The target is a minor tail protein from Reyvirus, or possibly one domain of it. The site is a patch of beta strands and adjoining loop residues, with several glutamates set around aromatic side chains.

Target sequence: MPALGALVVKPYPGQEMWVQALADGDYEVGVQFNKNQYTMIEVNREQLEQFSTNIIAVLLDTGL

The binder is an antibody Fv, starting from: VH: EVQLVESGGGLVQPGRSLRLSCAASGFTLRHYPMHWARQVPGKGLEWVSGIKGYEDNAEYADSVKGRFAMSRDNAKNSLYLEMNSLRTEDTALYYCAKGGTDDTGIVSDNMAVWGQGTTVTVSS VL: DIQMTQSPSSLSASVGDRVTITCRASQSIDNDLSWYQQKPGKAPKLLINSASTLQSGVPPWFSGSGSGTDFTLTISSLQPEDFATYYCQQSDDYPYTFGQGTKVEIK

A model of the two together, with the target as the first chain:
Amino acid sequence: MPALGALVVKPYPGQEMWVQALADGDYEVGVQFNKNQYTMIEVNREQLEQFSTNIIAVLLDTGL
Amino acid sequence: EVQLVESGGGLVQPGRSLRLSCAASGFTLRHYPMHWARQVPGKGLEWVSGIKGYEDNAEYADSVKGRFAMSRDNAKNSLYLEMNSLRTEDTALYYCAKGGTDDTGIVSDNMAVWGQGTTVTVSS
Amino acid sequence: DIQMTQSPSSLSASVGDRVTITCRASQSIDNDLSWYQQKPGKAPKLLINSASTLQSGVPPWFSGSGSGTDFTLTISSLQPEDFATYYCQQSDDYPYTFGQGTKVEIK
Repeated sequence: MPALGALVVKPYPGQEMWVQALADGDYEVGVQFNKNQYTMIEVNREQLEQFSTNIIAVLLDTGL
Repeated sequence: EVQLVESGGGLVQPGRSLRLSCAASGFTLRHYPMHWARQVPGKGLEWVSGIKGYEDNAEYADSVKGRFAMSRDNAKNSLYLEMNSLRTEDTALYYCAKGGTDDTGIVSDNMAVWGQGTTVTVSS
Repeated sequence: DIQMTQSPSSLSASVGDRVTITCRASQSIDNDLSWYQQKPGKAPKLLINSASTLQSGVPPWFSGSGSGTDFTLTISSLQPEDFATYYCQQSDDYPYTFGQGTKVEIK
């Protein structure tokens, strides 16, 4: 069992984005658009690592 | 095919406990909001408890809070309702239900797919 | 808790009639309102989500409207298969309460 639950960011009331490790060794990445509606995808570790690298690259490109 | 099959209902005395099960097939249970609802024959629907698709925290109706515990077993693709300190007013047909998905993959926190229900009778 | 009050509790109507059922919330629930149909001995069927979004396979003579506290389910031309009990449910805040139901019967 993963040690962490979903790690959530809440941009606005009723909106969330999250990432979660799954028991099968894959990961869940999701977006909740409002109080009742969301979507998500499952990714493997390599895909999640690449996404994390891409996020950092974007932040560095636009950082002050 | 999405299916939900409830089981575990029966006749029990007040103050006792019962565990309901809901076996899910055709979808990955942890991806969707799941709910329990109940209905006394000839009466209206009552929402009992629910759990979001990406969270492990369940929420409860006031009438069952502290007595009922809802949980998921993702490995068995099954939903459970532990019912403790049962009262005669808990007598009902209990349904499990799954939140809906549209054709673009957006999940909604409603009760789009229902099982057939399992009957709980709490009586001396 | 958010109370959901349906009107009427029951009604009698003929095939072809326009039927209107209302649901009032005790506080604003934005558009977080679903409508369900239930026939005797059957599980409920979701008709409308988010106040006005028809679900796949639901006949086009069903419609929903409203936001905030006042919501309406309309059956524009009642069909024989539409005699049932209808429930609203809010999903704005836990507990996700149902209305008490509206029974639509043949006249």

HC and LC mark the binder's heavy and light chains, each numbered sequentially rather than by an antibody scheme. All structures and binding effects described here are computed, and none is measured.

At the start, HC CDR3 runs along target Asn36 to Thr39, holding on largely through backbone hydrogen bonds. HC CDR1 reaches target Met40 and Glu42, HC CDR2 faces target Glu16 and Trp18, and LC CDR3 meets the target loop at Lys35 and Asn36. Each variant is built on the current lead and compared with it.

The first variant combines HC Val107 to Pro with LC Asp32 to Glu, and it ranks lower than the starting design. HC Val107, in CDR3, rests against target Tyr38 and shares a backbone hydrogen bond with it, while LC Asp32, in CDR1, only grazes target Lys35 and Asn36. The variant has no reliably modelled complex. Proline lacks an amide hydrogen and could disrupt the backbone pairing, but the swaps aren't tested separately.

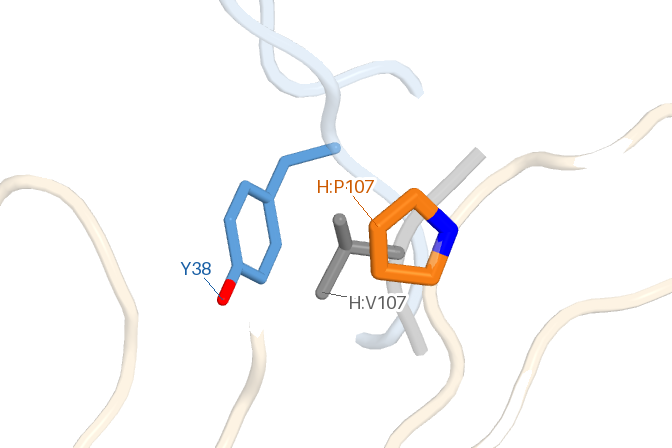
HC Val107 to Pro beside target Tyr38, with the old side chain in gray, the new one in orange and the target in blue. The close-ups each come from a single predicted structure, whose polar contacts are dashed; a bond that most other predictions lack is treated as absent in the text.

HC Val107 to Ile, on its own, gives a predicted gain. The backbone bond and the packing with target Tyr38 both persist, so no new contact explains it. Isoleucine keeps valine's beta branching, which suits an extended backbone, and its extra carbon may fit the ring more snugly. This becomes the current lead.

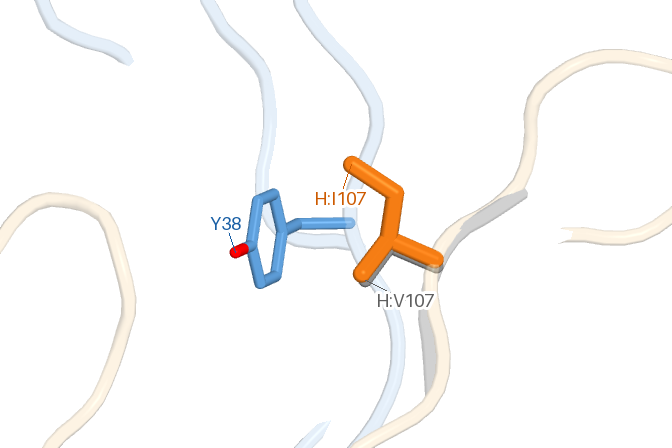
HC Val107 to Ile, next to target Tyr38.

With HC Tyr32 to Ser and HC Asp109 to Trp, predicted affinity is lower. HC position 32, in CDR1, remains marginal to target Tyr38, and HC Trp109, in CDR3, keeps the backbone bond and packing with target Asn36. The differences lie nearby. HC Ser108 loses its hydrogen bond to target Gln37, HC Tyr54 stops packing against target Gln32, and HC Lys52 trades a bond to the target Lys35 backbone for one to Gln32. The size changes may unsettle the loops, though either could be responsible.

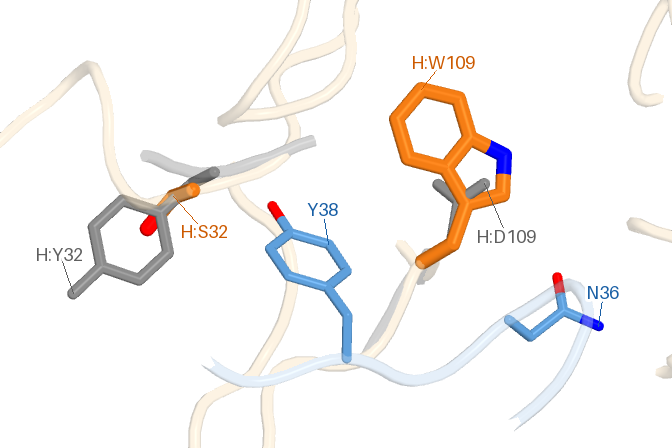
HC Asp109 to Trp and HC Tyr32 to Ser, with target Asn36 and Tyr38.

Pairing HC His31 to Lys with HC Gly53 to Arg brings a predicted gain. In CDR1, HC Lys31 replaces a hydrogen bond to target Glu42 with a salt bridge, while retaining contact with target Met40 and the backbone bond to Tyr38. In CDR2, where glycine hardly reached the target, HC Arg53 forms a salt bridge with target Glu16, lies against Trp18 and Tyr38, and hydrogen bonds to Gln32.

In exchange, HC Tyr54 gives up target Gln32, and HC Lys52 loses its bond to target Lys35. Long, positive side chains plausibly suit this surface because they can cover nonpolar groups and still reach a glutamate. Their separate shares are unknown, and both swaps are carried forward.

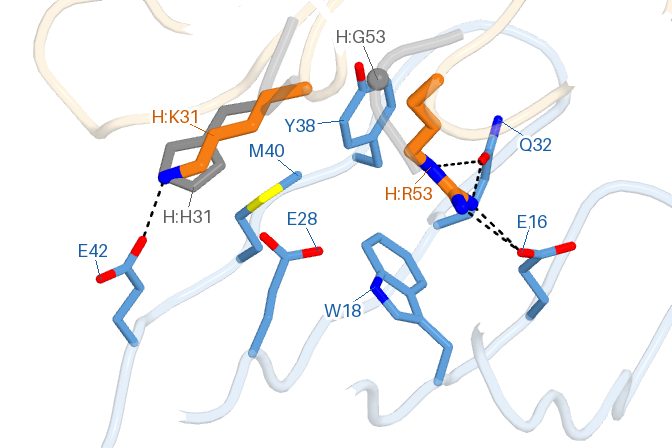
HC His31 to Lys and HC Gly53 to Arg among target Glu16, Trp18, Gln32, Tyr38, Met40 and Glu42.

LC Asp32 to Leu leaves predicted affinity about the same. Leucine settles against target Asn36, which the aspartate only brushed, and LC Ser91 picks up a hydrogen bond to that residue. These additions seem to be worth little overall, and the swap isn't kept.

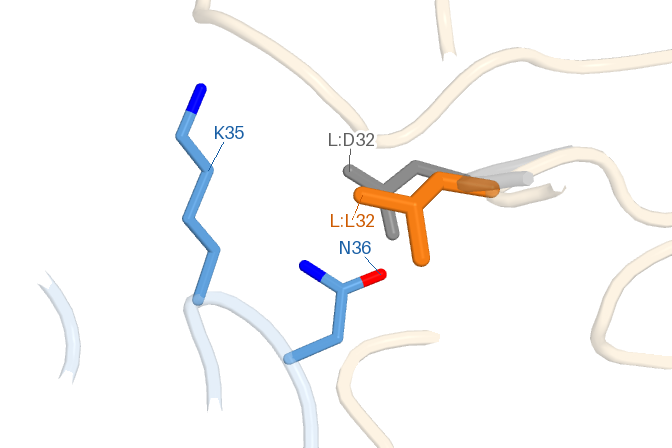
LC Asp32 to Leu near target Lys35 and Asn36.

HC Gly105 to Tyr produces a predicted loss. This CDR3 position bonds through its backbone to target Thr39 in both versions, and the ring finds no target partner. The contacts don't explain the drop, but the loop may need glycine's small size or backbone freedom.

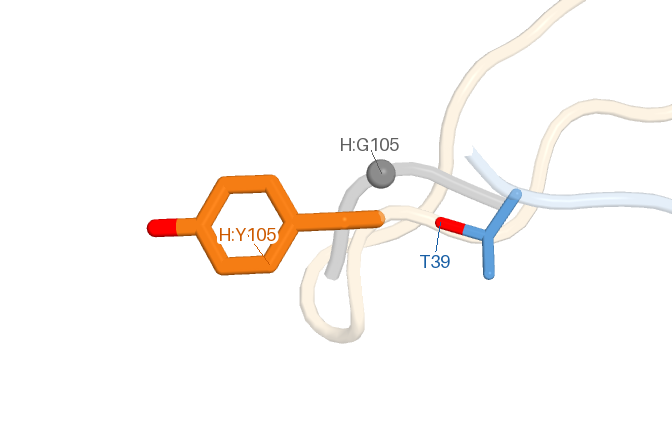
HC Gly105 to Tyr alongside target Thr39.

Combining LC Asp32 to Leu with LC Ser91 to Thr ranks about level with the current lead. Leucine again meets target Asn36, and LC Thr91, in CDR3, keeps its backbone bond to that asparagine while adding a side-chain one. Extra contact here again brings no clear predicted benefit, so the current lead stands.

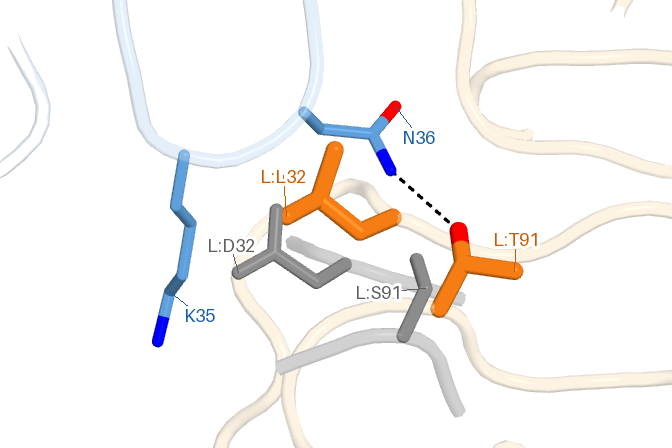
LC Asp32 to Leu and LC Ser91 to Thr, with target Lys35 and Asn36.

LC Asn49 to Asp makes essentially no difference to the ranking. This framework asparagine just skims target Gln37, and the aspartate has no consistent target contact. The position is probably too peripheral for the added charge to matter, and the asparagine stays.

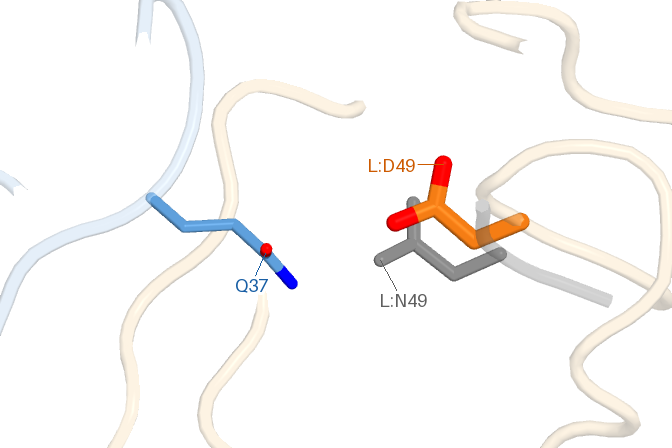
LC Asn49 to Asp near target Gln37.

The variant with HC Tyr54 to Arg and LC Ser91 to Thr ranks higher. In the current lead, HC Tyr54 of CDR2 lies against target Trp18 and Glu28 and hydrogen bonds to the latter. Arginine instead touches target Ala6 and joins HC Arg53 in pairing with target Glu16. LC Thr91 simply preserves the backbone bond to target Asn36. Better charge matching is a reasonable explanation, especially as the threonine made no evident difference earlier, but the arginine is never tested alone. Both swaps enter the current lead.

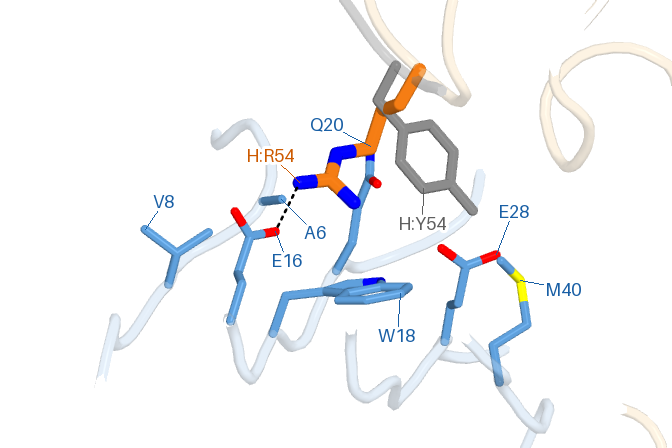
HC Tyr54 to Arg, with target residues including Ala6, Glu16, Trp18 and Glu28.

HC Lys31 to Leu lowers predicted affinity. Leucine maintains the backbone bond to target Tyr38 and the packing against Met40, but it cannot form the salt bridge to Glu42. Neighboring HC Arg30 also loses its bridge to target Glu28. Since this is a single swap and the nonpolar contact survives, it suggests that the positive charge itself is useful.

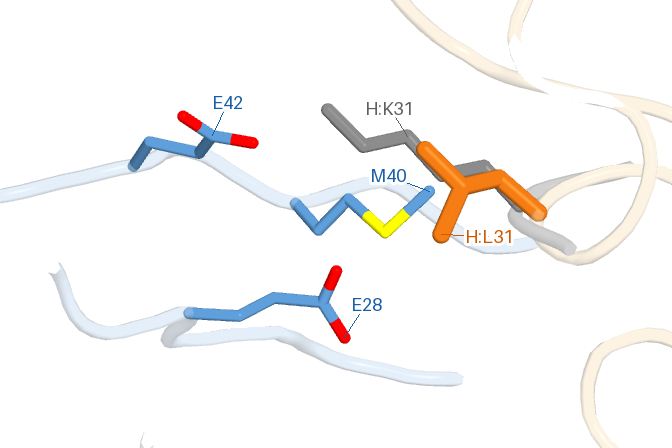
HC Lys31 to Leu facing target Glu28, Met40 and Glu42.

Together, HC Gly105 to Val and HC Ile107 to Leu cause a large predicted loss. The original residues make the CDR3 backbone bonds to target Thr39 and Tyr38, and the variant cannot be placed on the target with confidence. Adding a beta branch at one position while removing it at the other may distort this stretch, conservative as isoleucine to leucine looks.

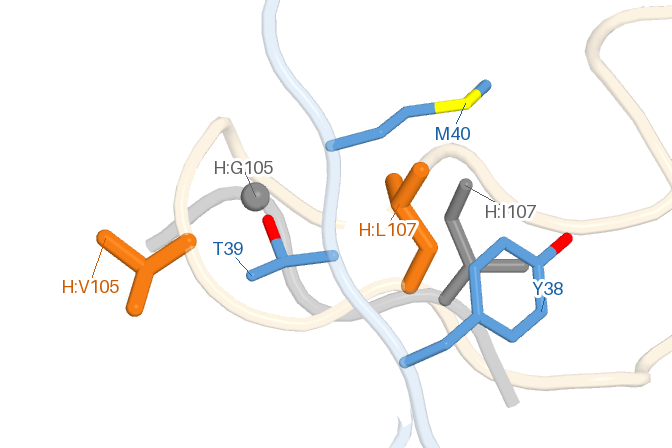
HC Ile107 to Leu and HC Gly105 to Val, with target Tyr38, Thr39 and Met40.

LC Thr91 to Ile plus LC Asp92 to Tyr ranks lower. Both CDR3 positions keep their backbone bonds, to target Asn36 and Lys35 respectively, and isoleucine adds packing against Asn36. Tyrosine, however, forfeits the salt bridge to target Lys35. A likely reading is that more nonpolar bulk doesn't repay a lost charge pair on this polar loop.

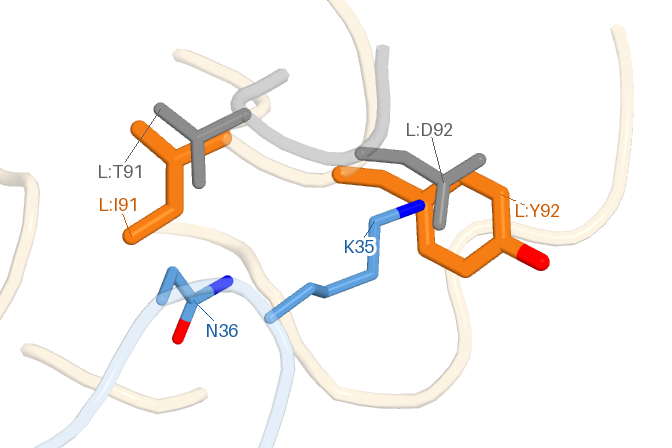
LC Asp92 to Tyr and LC Thr91 to Ile beside target Lys35 and Asn36.

Predicted affinity is much lower with HC Arg53 to Leu and HC Gly105 to Thr. Leucine still covers target Trp18 and Tyr38 and even reaches Met40, but the salt bridge to Glu16 and the hydrogen bond to Gln32 disappear. Threonine retains the backbone bond to target Thr39. Replacing that glycine was already unfavorable with tyrosine, so both swaps may contribute.

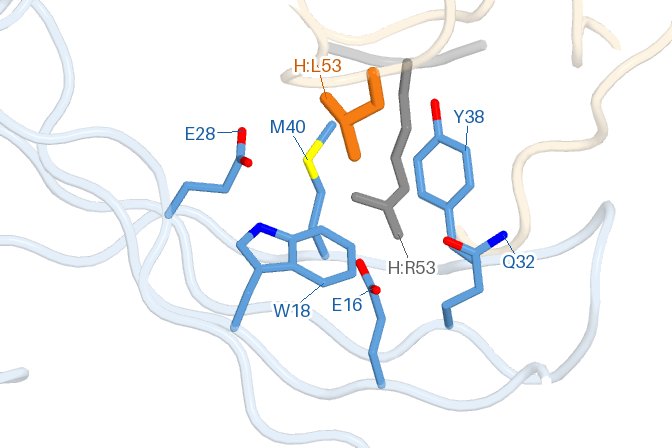
HC Arg53 to Leu among target Glu16, Trp18, Gln32, Tyr38 and Met40.

A variant carrying HC Pro33 to Asn and HC Asp109 to His ranks far lower. Histidine keeps the aspartate's contacts and adds hydrogen bonds to target Asn36 and the Lys35 backbone, while HC Arg30 gains contact with target Leu22. On the other side, the CDR1 proline's packing against target Tyr38 mostly vanishes, as do the bonds from HC Ser108 to target Gln37 and from LC Thr91 to target Asn36. The new contacts apparently fail to make up for the established ones.

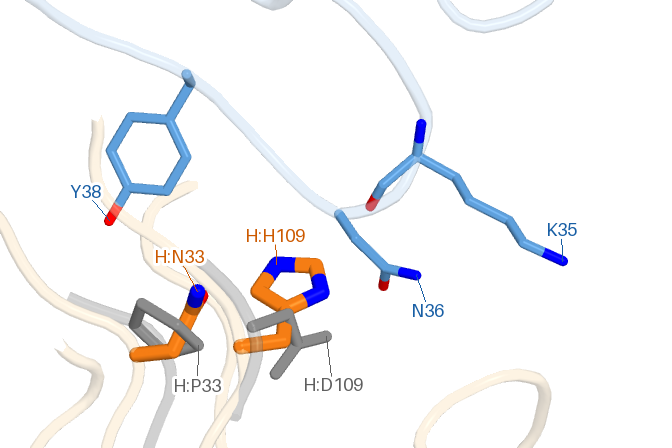
HC Asp109 to His and HC Pro33 to Asn, with target Lys35, Asn36 and Tyr38.

For HC Ile106 to Met with LC Asp92 to Gln, the result is a predicted loss. Methionine, in HC CDR3, sits against target Phe33 and Gln37 just as isoleucine does. Glutamine touches and hydrogen bonds to target Lys35, but lacks the aspartate's salt bridge and backbone bond. This again points toward a negative charge at LC position 92, although a poorer methionine fit can't be excluded.

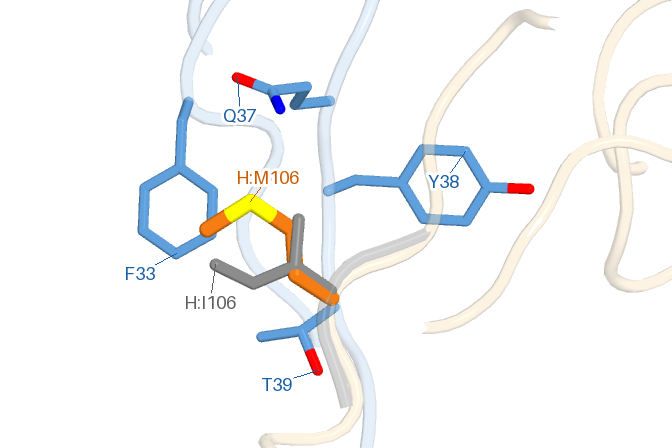
HC Ile106 to Met near target Phe33, Gln37, Tyr38 and Thr39.

HC Tyr32 to Trp and HC Ser108 to Pro sharply reduce predicted affinity. Beforehand, the tyrosine has only a glancing contact with target Tyr38, while the CDR3 serine hydrogen bonds to target Gln37. No dependable bound structure emerges afterward. Proline removes the hydroxyl and constrains the backbone between residues that pair with the target, which could be the problem, as could tryptophan's bulk.

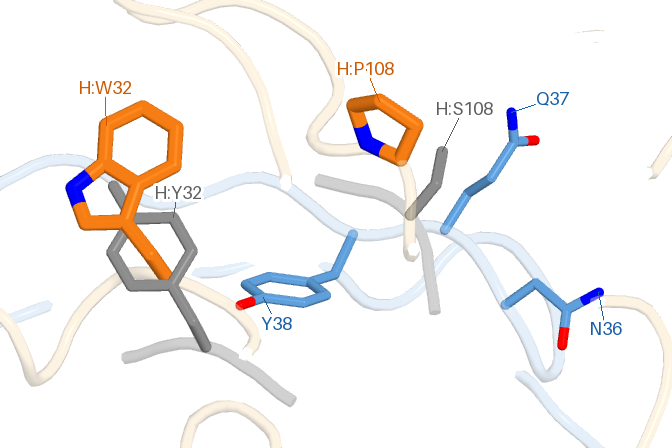
HC Ser108 to Pro and HC Tyr32 to Trp, with target Asn36, Gln37 and Tyr38.

HC Ile106 to Glu alongside HC Ile107 to Met gives a large predicted loss. The isoleucines supply CDR3's packing against target Phe33, Gln37 and Tyr38, and the variant's placement is too uncertain to read contacts from. A charge beside target Phe33 may be costly, and losing both beta branches may loosen the extended backbone.

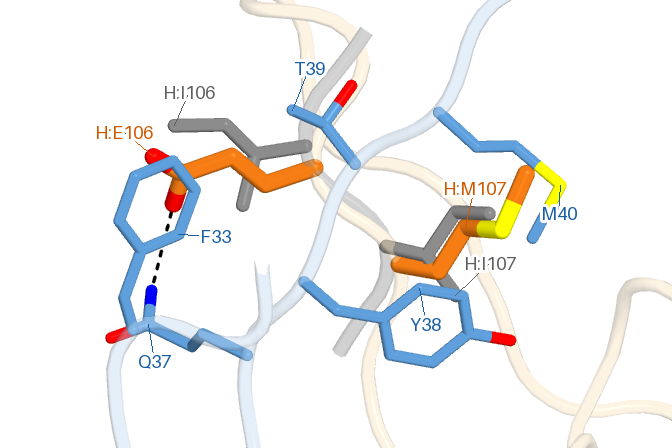
HC Ile107 to Met and HC Ile106 to Glu, with target Phe33, Gln37, Tyr38, Thr39 and Met40.

The best design overall carries HC His31 to Lys, HC Gly53 to Arg, HC Tyr54 to Arg, HC Val107 to Ile and LC Ser91 to Thr. It ranks far higher than the start, with moderate confidence in its predicted interface.

Final sequence: VH: EVQLVESGGGLVQPGRSLRLSCAASGFTLRKYPMHWARQVPGKGLEWVSGIKRREDNAEYADSVKGRFAMSRDNAKNSLYLEMNSLRTEDTALYYCAKGGTDDTGIISDNMAVWGQGTTVTVSS VL: DIQMTQSPSSLSASVGDRVTITCRASQSIDNDLSWYQQKPGKAPKLLINSASTLQSGVPPWFSGSGSGTDFTLTISSLQPEDFATYYCQQTDDYPYTFGQGTKVEIK

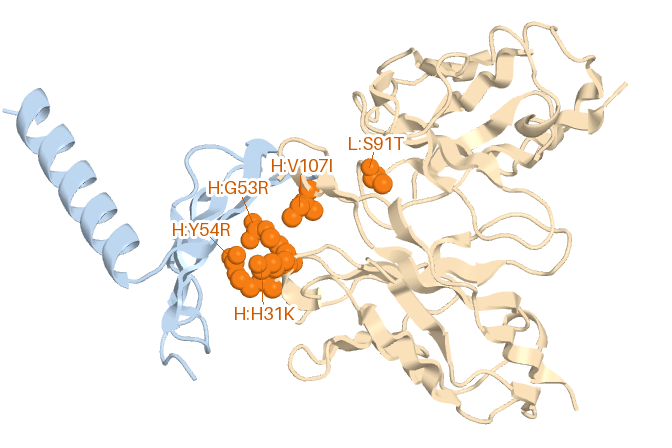
The whole final complex, with the target in pale blue, the binder in pale orange and side chains that differ from the start as orange spheres.

For this target, the predictions favor an HC CDR3 whose backbone pairs with target Asn36 to Thr39. That means glycine at HC 105, isoleucines at HC 106 and 107 against target Phe33 and Tyr38, and HC Ser108 bonded to target Gln37, with HC Asp109 beside it and HC Pro33 also against target Tyr38. Around that core they favor matched charges: long, positive side chains at HC 30 and 31 for target Glu28 and Glu42, arginines at HC 53 and 54 for target Glu16, and aspartate at LC 92 for target Lys35.

They disfavor replacing those charged residues with neutral ones, putting proline into the paired CDR3 stretch, adding a side chain at HC 105 or placing a ring at HC 109, though much of that evidence comes from double swaps. Extra contact with target Asn36 from the light chain offers little predicted benefit.